# Nanobody mutations against a DUF2093 protein

The target was a DUF2093 domain-containing protein from Alphaproteobacteria.

Target sequence: MNFLDPVPLQREARIKYLDADFQVLREGDFVRCASTGDPIRLDNLRYWDVARQQPFSSAALAFEAFLKTLP

Starting nanobody, numbered sequentially along the chain: QVQLQESGGGLVQPGGSLRLSCAASGFTLSNAIMGWFRQAPGKEREFVAASDGSTGTTNYADSVKGRFTISTDNAKNTVYLQMNSLNSGDTAVYYCAAMVFRVSRSGRVGFRNYWGQGTQVTVSS

A model of the two together, with the target as the first chain:
């Protein structure tokens, strides 16, 4: 740890989303909501589309994305 | 594996009724939002109705409210769309769709989206 860096930098994580959990491929503090681009801290990450590998800030945003999906 | 199979489409006169069925396998309806969508020739696919299997909440497109009813039979793992007072604007291929959830003990929700093959509904004089 470099103590000359007094404010920790937030880093985007790389995540593999699974049906019941996720795997951290590269450590970080957040991922970005696929709908809004807003950061989601990993502690708050609750919703994701497994097939598209896309996280969402809320259930409502995930549902809106589903409604826009075309075959 | 998840599969959705629509049935019940056909030819019907204006003012008539028809009931579509969507038999689901590979998941329990209570773990999904089930939906009906339709696509008329030359148009984009549009939302018709949805049922949240966990809450029982339903939603309908304005164009079908009061005429169409979405319902479920959990024992048969089947979703229905009862269509009444049909008119020519209802002619389309109707698709069953599912947003299937897996909820972990920590409250995390992974989901996958699935589509059926479609069933044709034709309303003609």
């Amino acid at each position: 740890m470099n103590f000359l860096d007094p404010v920790p930098l937030q880093r985007e994580a790389r995540i593999k989303y699974l049906d019941a959990d996720f795997q951290v491929l590269r450590e970080g503090d957040f991922v970005r909501c696929a709908s809004t681009g807003d950061p989601i801290r990993l502690d708050n990450l609750r919703y994701w589309d497994v097939a598209r590998q896309q996280p969402f800030s809320s259930a409502a945003l995930a549902f809106e994305a589903f409604l826009k999906t075309l075959p | 594996q998840v599969q959705l199979q629509e049935s019940g489409g056909g030819l019907v006169q204006p003012g008539g009724s028809l009931r579509l069925s969507c038999a689901a396998s590979g998941f329990t309806l209570s773990n999904a939002i089930m939906g009906w969508f339709r696509q008329a020739p030359g148009k984009e696919r549009e939302f018709v109705a949805a049922s949240d299997g966990s809450t029982g909440t339903t939603n309908y497109a304005d164009s079908v409210k009061g005429r169409f009813t979405i319902s479920t039979d959990n024992a048969k793992n089947t979703v229905y769309l009862q269509m009444n007072s049909l008119n020519s604007g209802d002619t389309a291929v109707y698709y069953c769709a599912a947003m299937v959830f897996r909820v972990s003990r920590s409250g995390r929700v992974g989901f996958r989206n699935y589509w059926g093959q479609g069933t044709q509904v034709t309303v003609s004089s």

Every structure and binding effect described here was a computational prediction, not a measurement.

## CDR3 against the target's helix and loops

When A97D/G110R was introduced into CDR3, the prediction was looser binding than for the starting design, the first baseline. Binder A97 had rested against target F66, while G110 only grazed target D19, W48 and V50. The variant could not be placed reliably on the target. A charge beside an aromatic ring or a bulky replacement for glycine could each have been responsible.

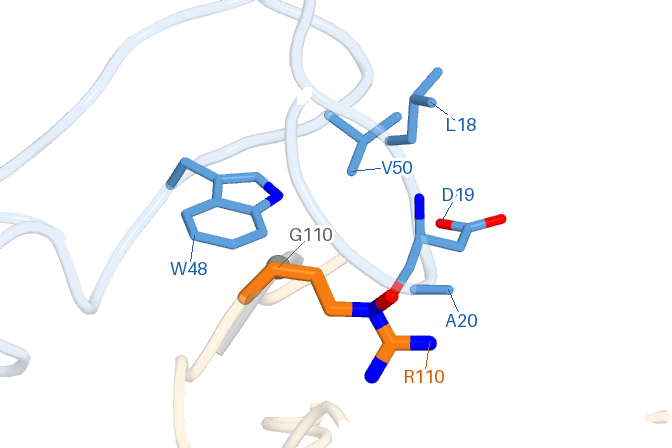
G110R near target D19, W48 and V50, with the old side chain in gray, the new one in orange and target residues in blue. In every panel, a dashed line is a polar contact in that particular model; the text goes by what most predictions agree on, which may be fewer bonds.

Introducing M99L lowered predicted binding. Binder M99, also in CDR3, had touched target A62, F63 and F66 along a helix, and the leucine variant had no dependable bound structure. Both side chains are hydrophobic, so methionine's flexible, unbranched shape may have been what suited this surface.

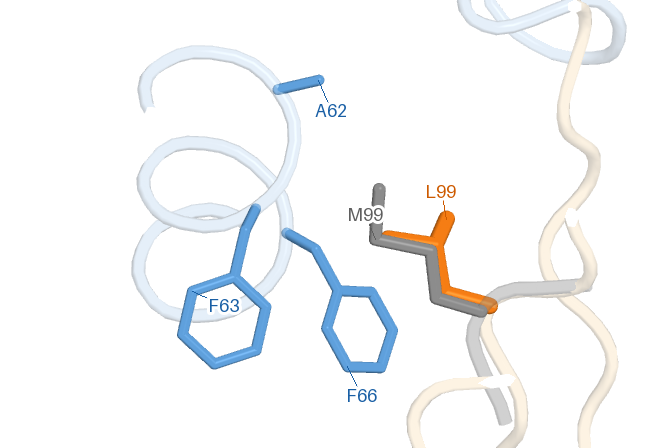
M99L beside target A62, F63 and F66.

According to the prediction, the A97F/N113K variant bound far better than the baseline. Binder F97 reached target F63 as well as F66, extending the nonpolar contact. Binder K113 replaced asparagine's hydrogen bond to target D49 with a salt bridge and still touched F66, although it lay near the like charge of target R52.

Elsewhere, binder F37, E44 and F101 gained contacts with target F66, P71 and Y47, respectively, while binder R108 left target F22 and W48. Either mutation could have driven the gain, and both were carried into the new baseline.

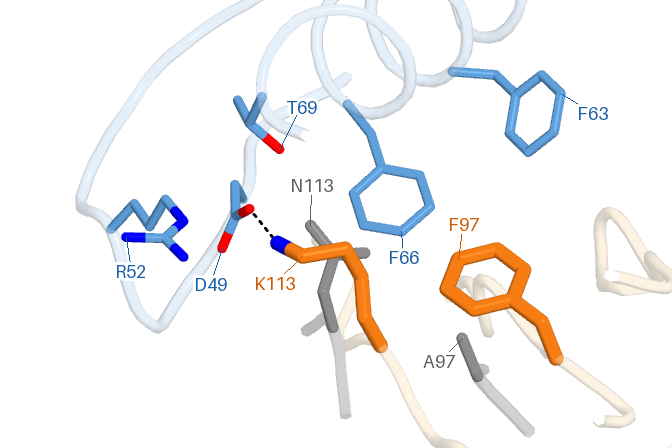
A97F and N113K with target D49, R52, F63, F66 and T69.

With K113H applied, predicted binding went down sharply. Histidine still touched target F66 but lost the salt bridge to D49, and binder F37 also came away from F66. Histidine is shorter than lysine and mostly uncharged at neutral pH. The result suggested that pairing with D49 was worth more than any repulsion from target R52 cost.

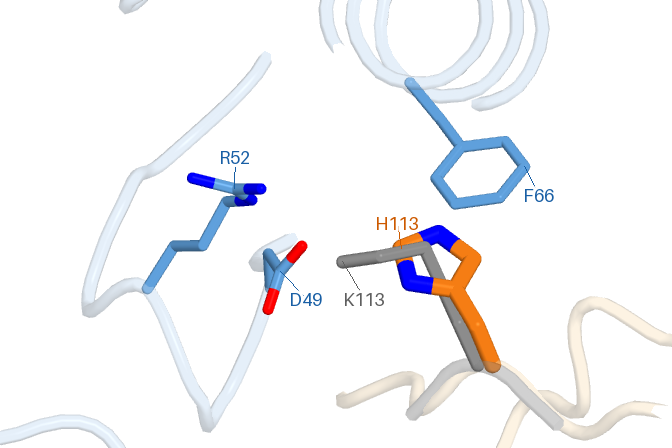
K113H with target D49, R52 and F66.

Taken as a pair, F97N/R112P was predicted to bind much less tightly than the baseline. Binder F97 had covered target F63 and F66, while R112 formed a salt bridge with target D19 and leaned against V50. No reliable complex emerged. Asparagine offers little to aromatic rings, and proline removes the charge and constrains the backbone, so either could have done the damage.

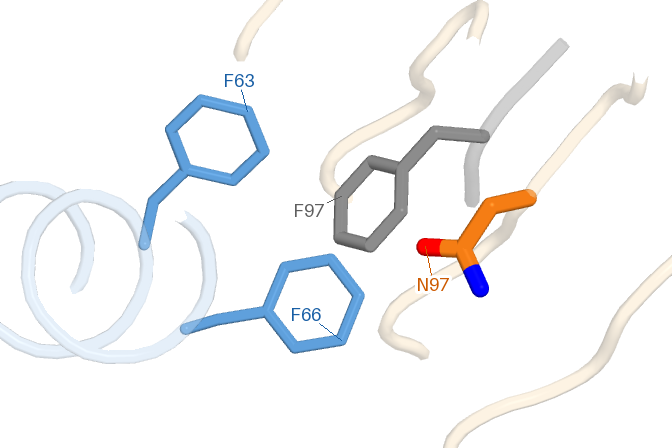
F97N beside target F63 and F66.

With F111L in place, the binder was expected to bind far worse. Binder F111 had made backbone-to-backbone hydrogen bonds with target W48 and V50, as well as contacts with W48, D49, F56 and A62. Leucine kept only the interactions with W48. The phenyl ring probably both filled this site and held the CDR3 backbone in position for hydrogen bonding.

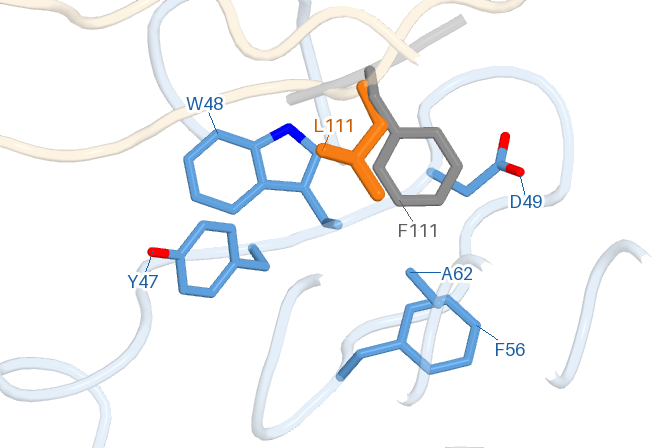
F111L among target Y47, W48, D49, F56 and A62.

Introducing F97I produced much looser predicted binding. The baseline's ring had met target F63 and F66, whereas the isoleucine variant yielded no trustworthy binding arrangement. This single mutation suggested that hydrophobicity alone was insufficient, and that a broad, flat side chain suited the two target phenylalanines better than a branched one.

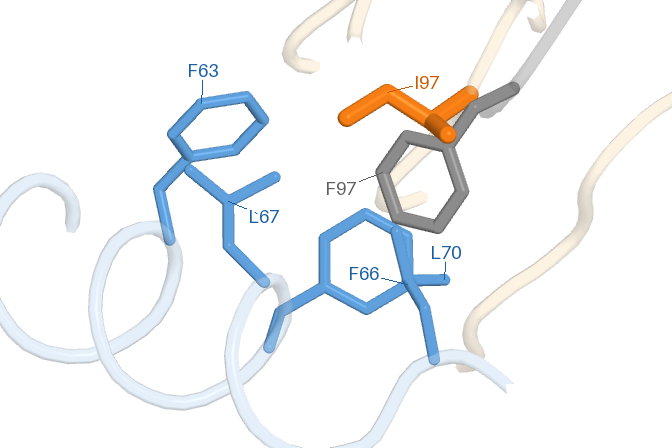
F97I near target F63, F66, L67 and L70.

## CDR2 and CDR1 beside target F63

The A50M mutation in CDR2 raised predicted binding. Both alanine and methionine at this binder position touched target F63, and binder F37 lost its own contact with that residue. The longer side chain may have filled the space beside the ring more fully, though the contacts alone did not explain the gain. A50M joined the baseline.

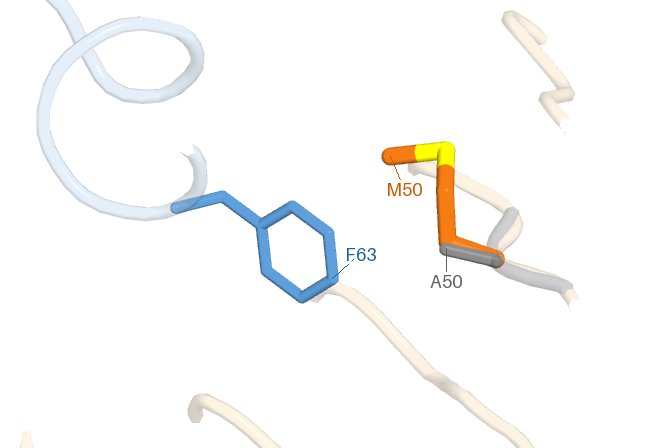
A50M beside target F63.

According to the prediction, the I33V variant bound worse than this baseline. In CDR1, binder I33 had spanned target A59 and F63, but valine reached only F63. The missing carbon atom apparently left the side chain too short to cover both turns of the helix.

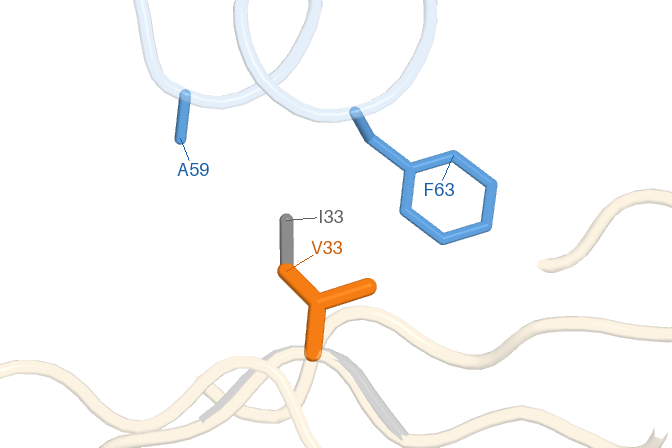
I33V beside target A59 and F63.

## The CDR3 contacts from target D19 to F66

When F111K was applied, computed binding fell steeply. Lysine formed a salt bridge with target D49 and still touched W48 and A62. However, the contact with target F56 and both backbone hydrogen bonds disappeared. A new charge pair seemed a poor exchange for the ring's fit and the backbone pairing that came with it.

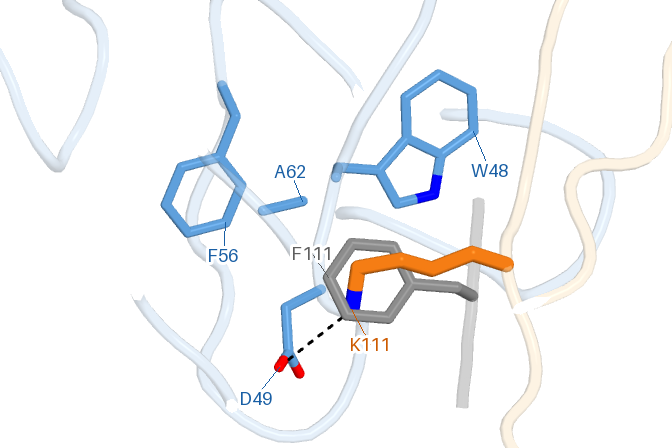
F111K among target W48, D49, F56 and A62.

The F97L/F101H variant was expected to bind much less tightly than the baseline. Binder L97 kept target F66 but no longer reached F63. Binder F101 had lain against target Y47 and A59, whereas the more polar histidine made no lasting contact. Nonpolar coverage shrank in two places at once, so neither mutation could be assigned the loss.

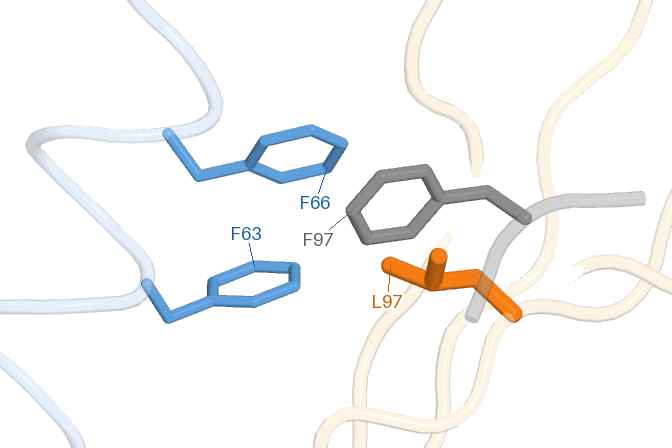
F97L beside target F63 and F66.

With F111S in place, the modelled binding was far weaker. Serine made a hydrogen bond to the backbone of target W48, but phenylalanine's nonpolar contacts and both backbone-to-backbone bonds were gone. Binder R112 also came away from target V50. Such a small side chain presumably left the site empty and the adjoining loop poorly supported.

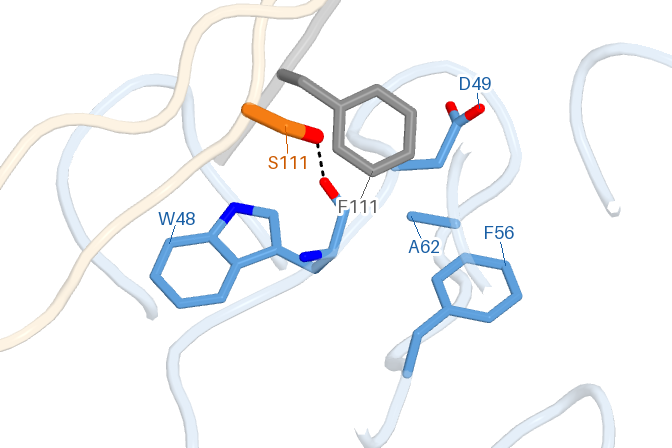
F111S among target W48, D49, F56 and A62.

When R102S was introduced, the prediction was tighter binding. Binder R102 had touched target D19 and A20 without forming a salt bridge. Serine kept both contacts and added a hydrogen bond to the backbone of D19. A short polar group appeared to fit this target loop better than a long charged one, and R102S was carried into the baseline.

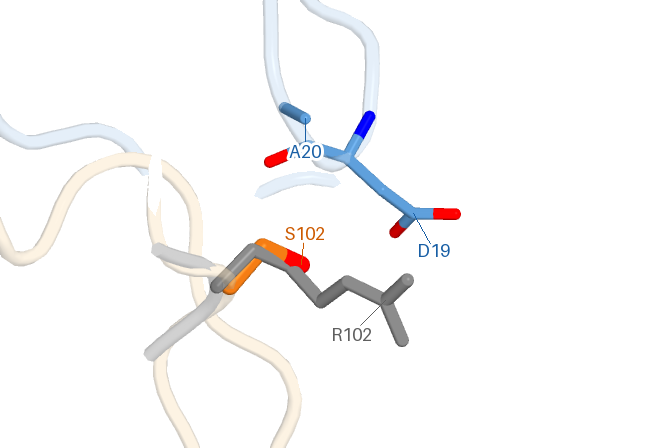
R102S beside target D19 and A20.

Introducing F111W greatly lowered predicted binding. Tryptophan touched all of phenylalanine's partners, target W48, D49, F56 and A62, and added Y47. Yet both backbone hydrogen bonds were lost, as was the bond from binder S102 to target D19. The larger ring probably displaced the loop, showing how a side chain could touch more of the target while fitting less well.

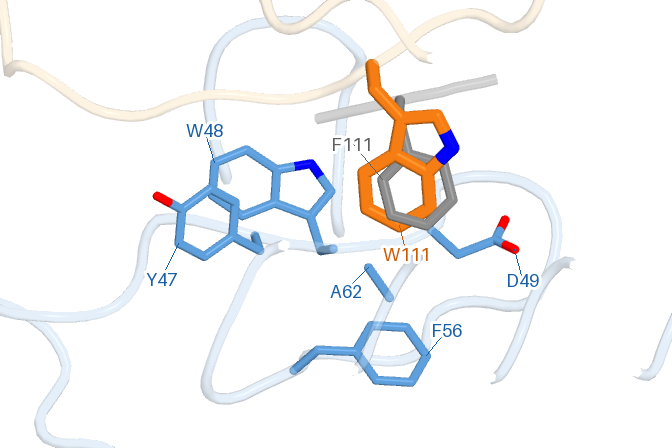
F111W among target Y47, W48, D49, F56 and A62.

Tested again on the current baseline, M99L was predicted to bind far worse. Methionine had still been contacting target A62, F63 and F66, and leucine again left the binding position uncertain. The mutations adopted since the earlier test had evidently not made this substitution tolerable.

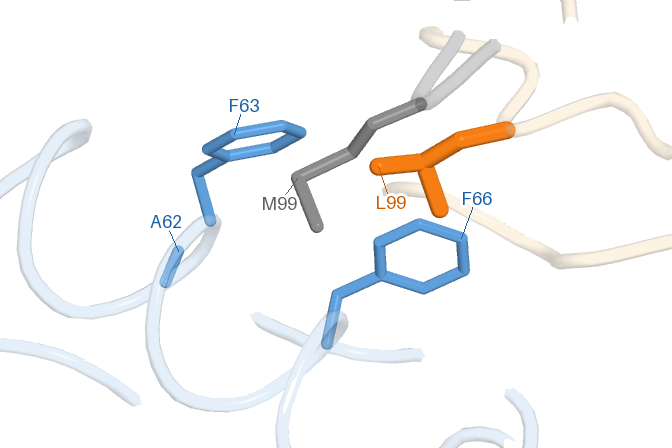
M99L with target A62, F63 and F66.

With F111H/R112K applied, predicted binding dropped by a wide margin. Binder H111 hydrogen-bonded to the backbone of target W48 and touched W48 and D49, but lost F56, A62 and the backbone bond to V50. Binder K112 preserved the salt bridge with target D19 while giving up its V50 contact, and binder G110 lost a backbone bond to D19. The losses at position 111 resembled those in earlier variants, but a cost from R112K could not be excluded.

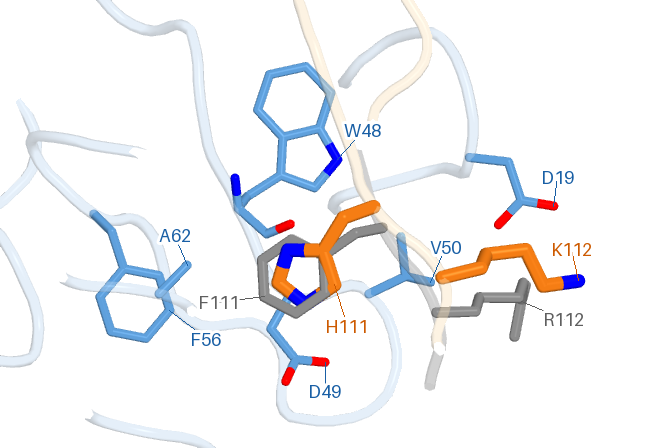
F111H and R112K with target D19, W48, D49, V50, F56 and A62.

The S102H/F111L variant was modelled as binding much less tightly than the baseline. Binder H102 made no persistent contact, forfeiting serine's interactions with target D19 and A20. Binder L111 kept the backbone bond to target W48 and touched W48 and D49, but lost F56, A62 and the bond to V50. Both parts of the loop lost contacts, and this variant could not separate their effects.

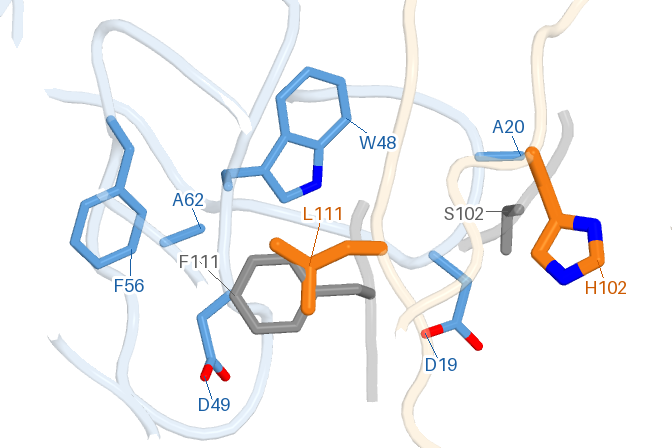
S102H and F111L with target D19, A20, W48, D49, F56 and A62.

With F111L alone on the same baseline, the binder was again expected to bind far worse. Leucine touched target Y47 and W48 and kept the backbone bond to W48, but lost D49, F56, A62 and the bond to V50. A new salt bridge between binder R108 and target D21 did not make up the difference. Even with S102 retained, removing the ring was enough to cause a large predicted loss.

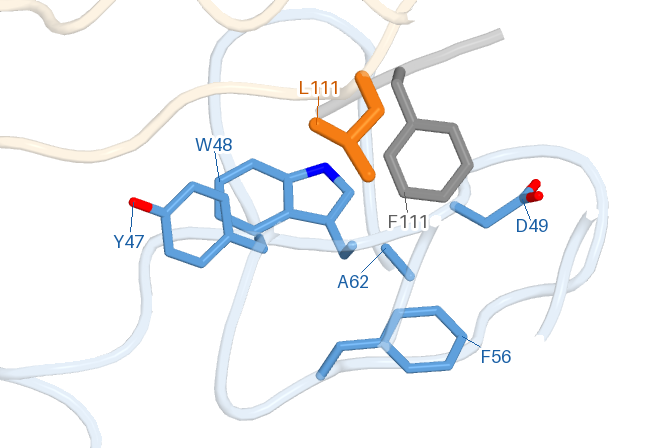
F111L with target Y47, W48, D49, F56 and A62.

## The whole interface

The best design overall carried A50M/A97F/R102S/N113K. It was predicted to bind far better than the starting nanobody, and its interface was modelled with confidence.

Final sequence: QVQLQESGGGLVQPGGSLRLSCAASGFTLSNAIMGWFRQAPGKEREFVAMSDGSTGTTNYADSVKGRFTISTDNAKNTVYLQMNSLNSGDTAVYYCFAMVFSVSRSGRVGFRKYWGQGTQVTVSS

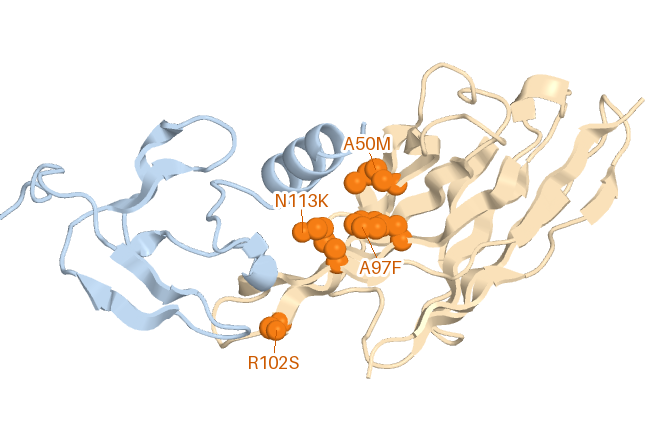
The final complex, with the target in pale blue, the binder in pale orange and the side chains that differ from the start as orange spheres.

The predictions favored close nonpolar coverage of the target helix bearing A59, A62, F63 and F66. On the binder, this meant an aromatic ring at 97, flexible methionines at 50 and 99, and isoleucine at 33. Binder F101 and the framework residues F37, F47 and W115 extended that surface, although none was tested alone.

Along the target's loops, the predictions favored phenylalanine at binder position 111, where it met target W48, D49, F56 and A62 while its backbone paired with W48 and V50. They also favored a small hydrogen-bonding serine at 102 beside target D19, and a positively charged lysine at 113 opposite target D49. Binder R112 supplied another salt bridge, to target D19, but its contribution was never isolated.

The mutations to avoid, by these predictions, were branched aliphatic replacements for binder F97 or M99, a shorter side chain at 33, histidine at 113, and every tested replacement for F111, whether smaller, larger or charged. Extra contacts or salt bridges did not pay when they came at the expense of CDR3's backbone hydrogen bonds to the target.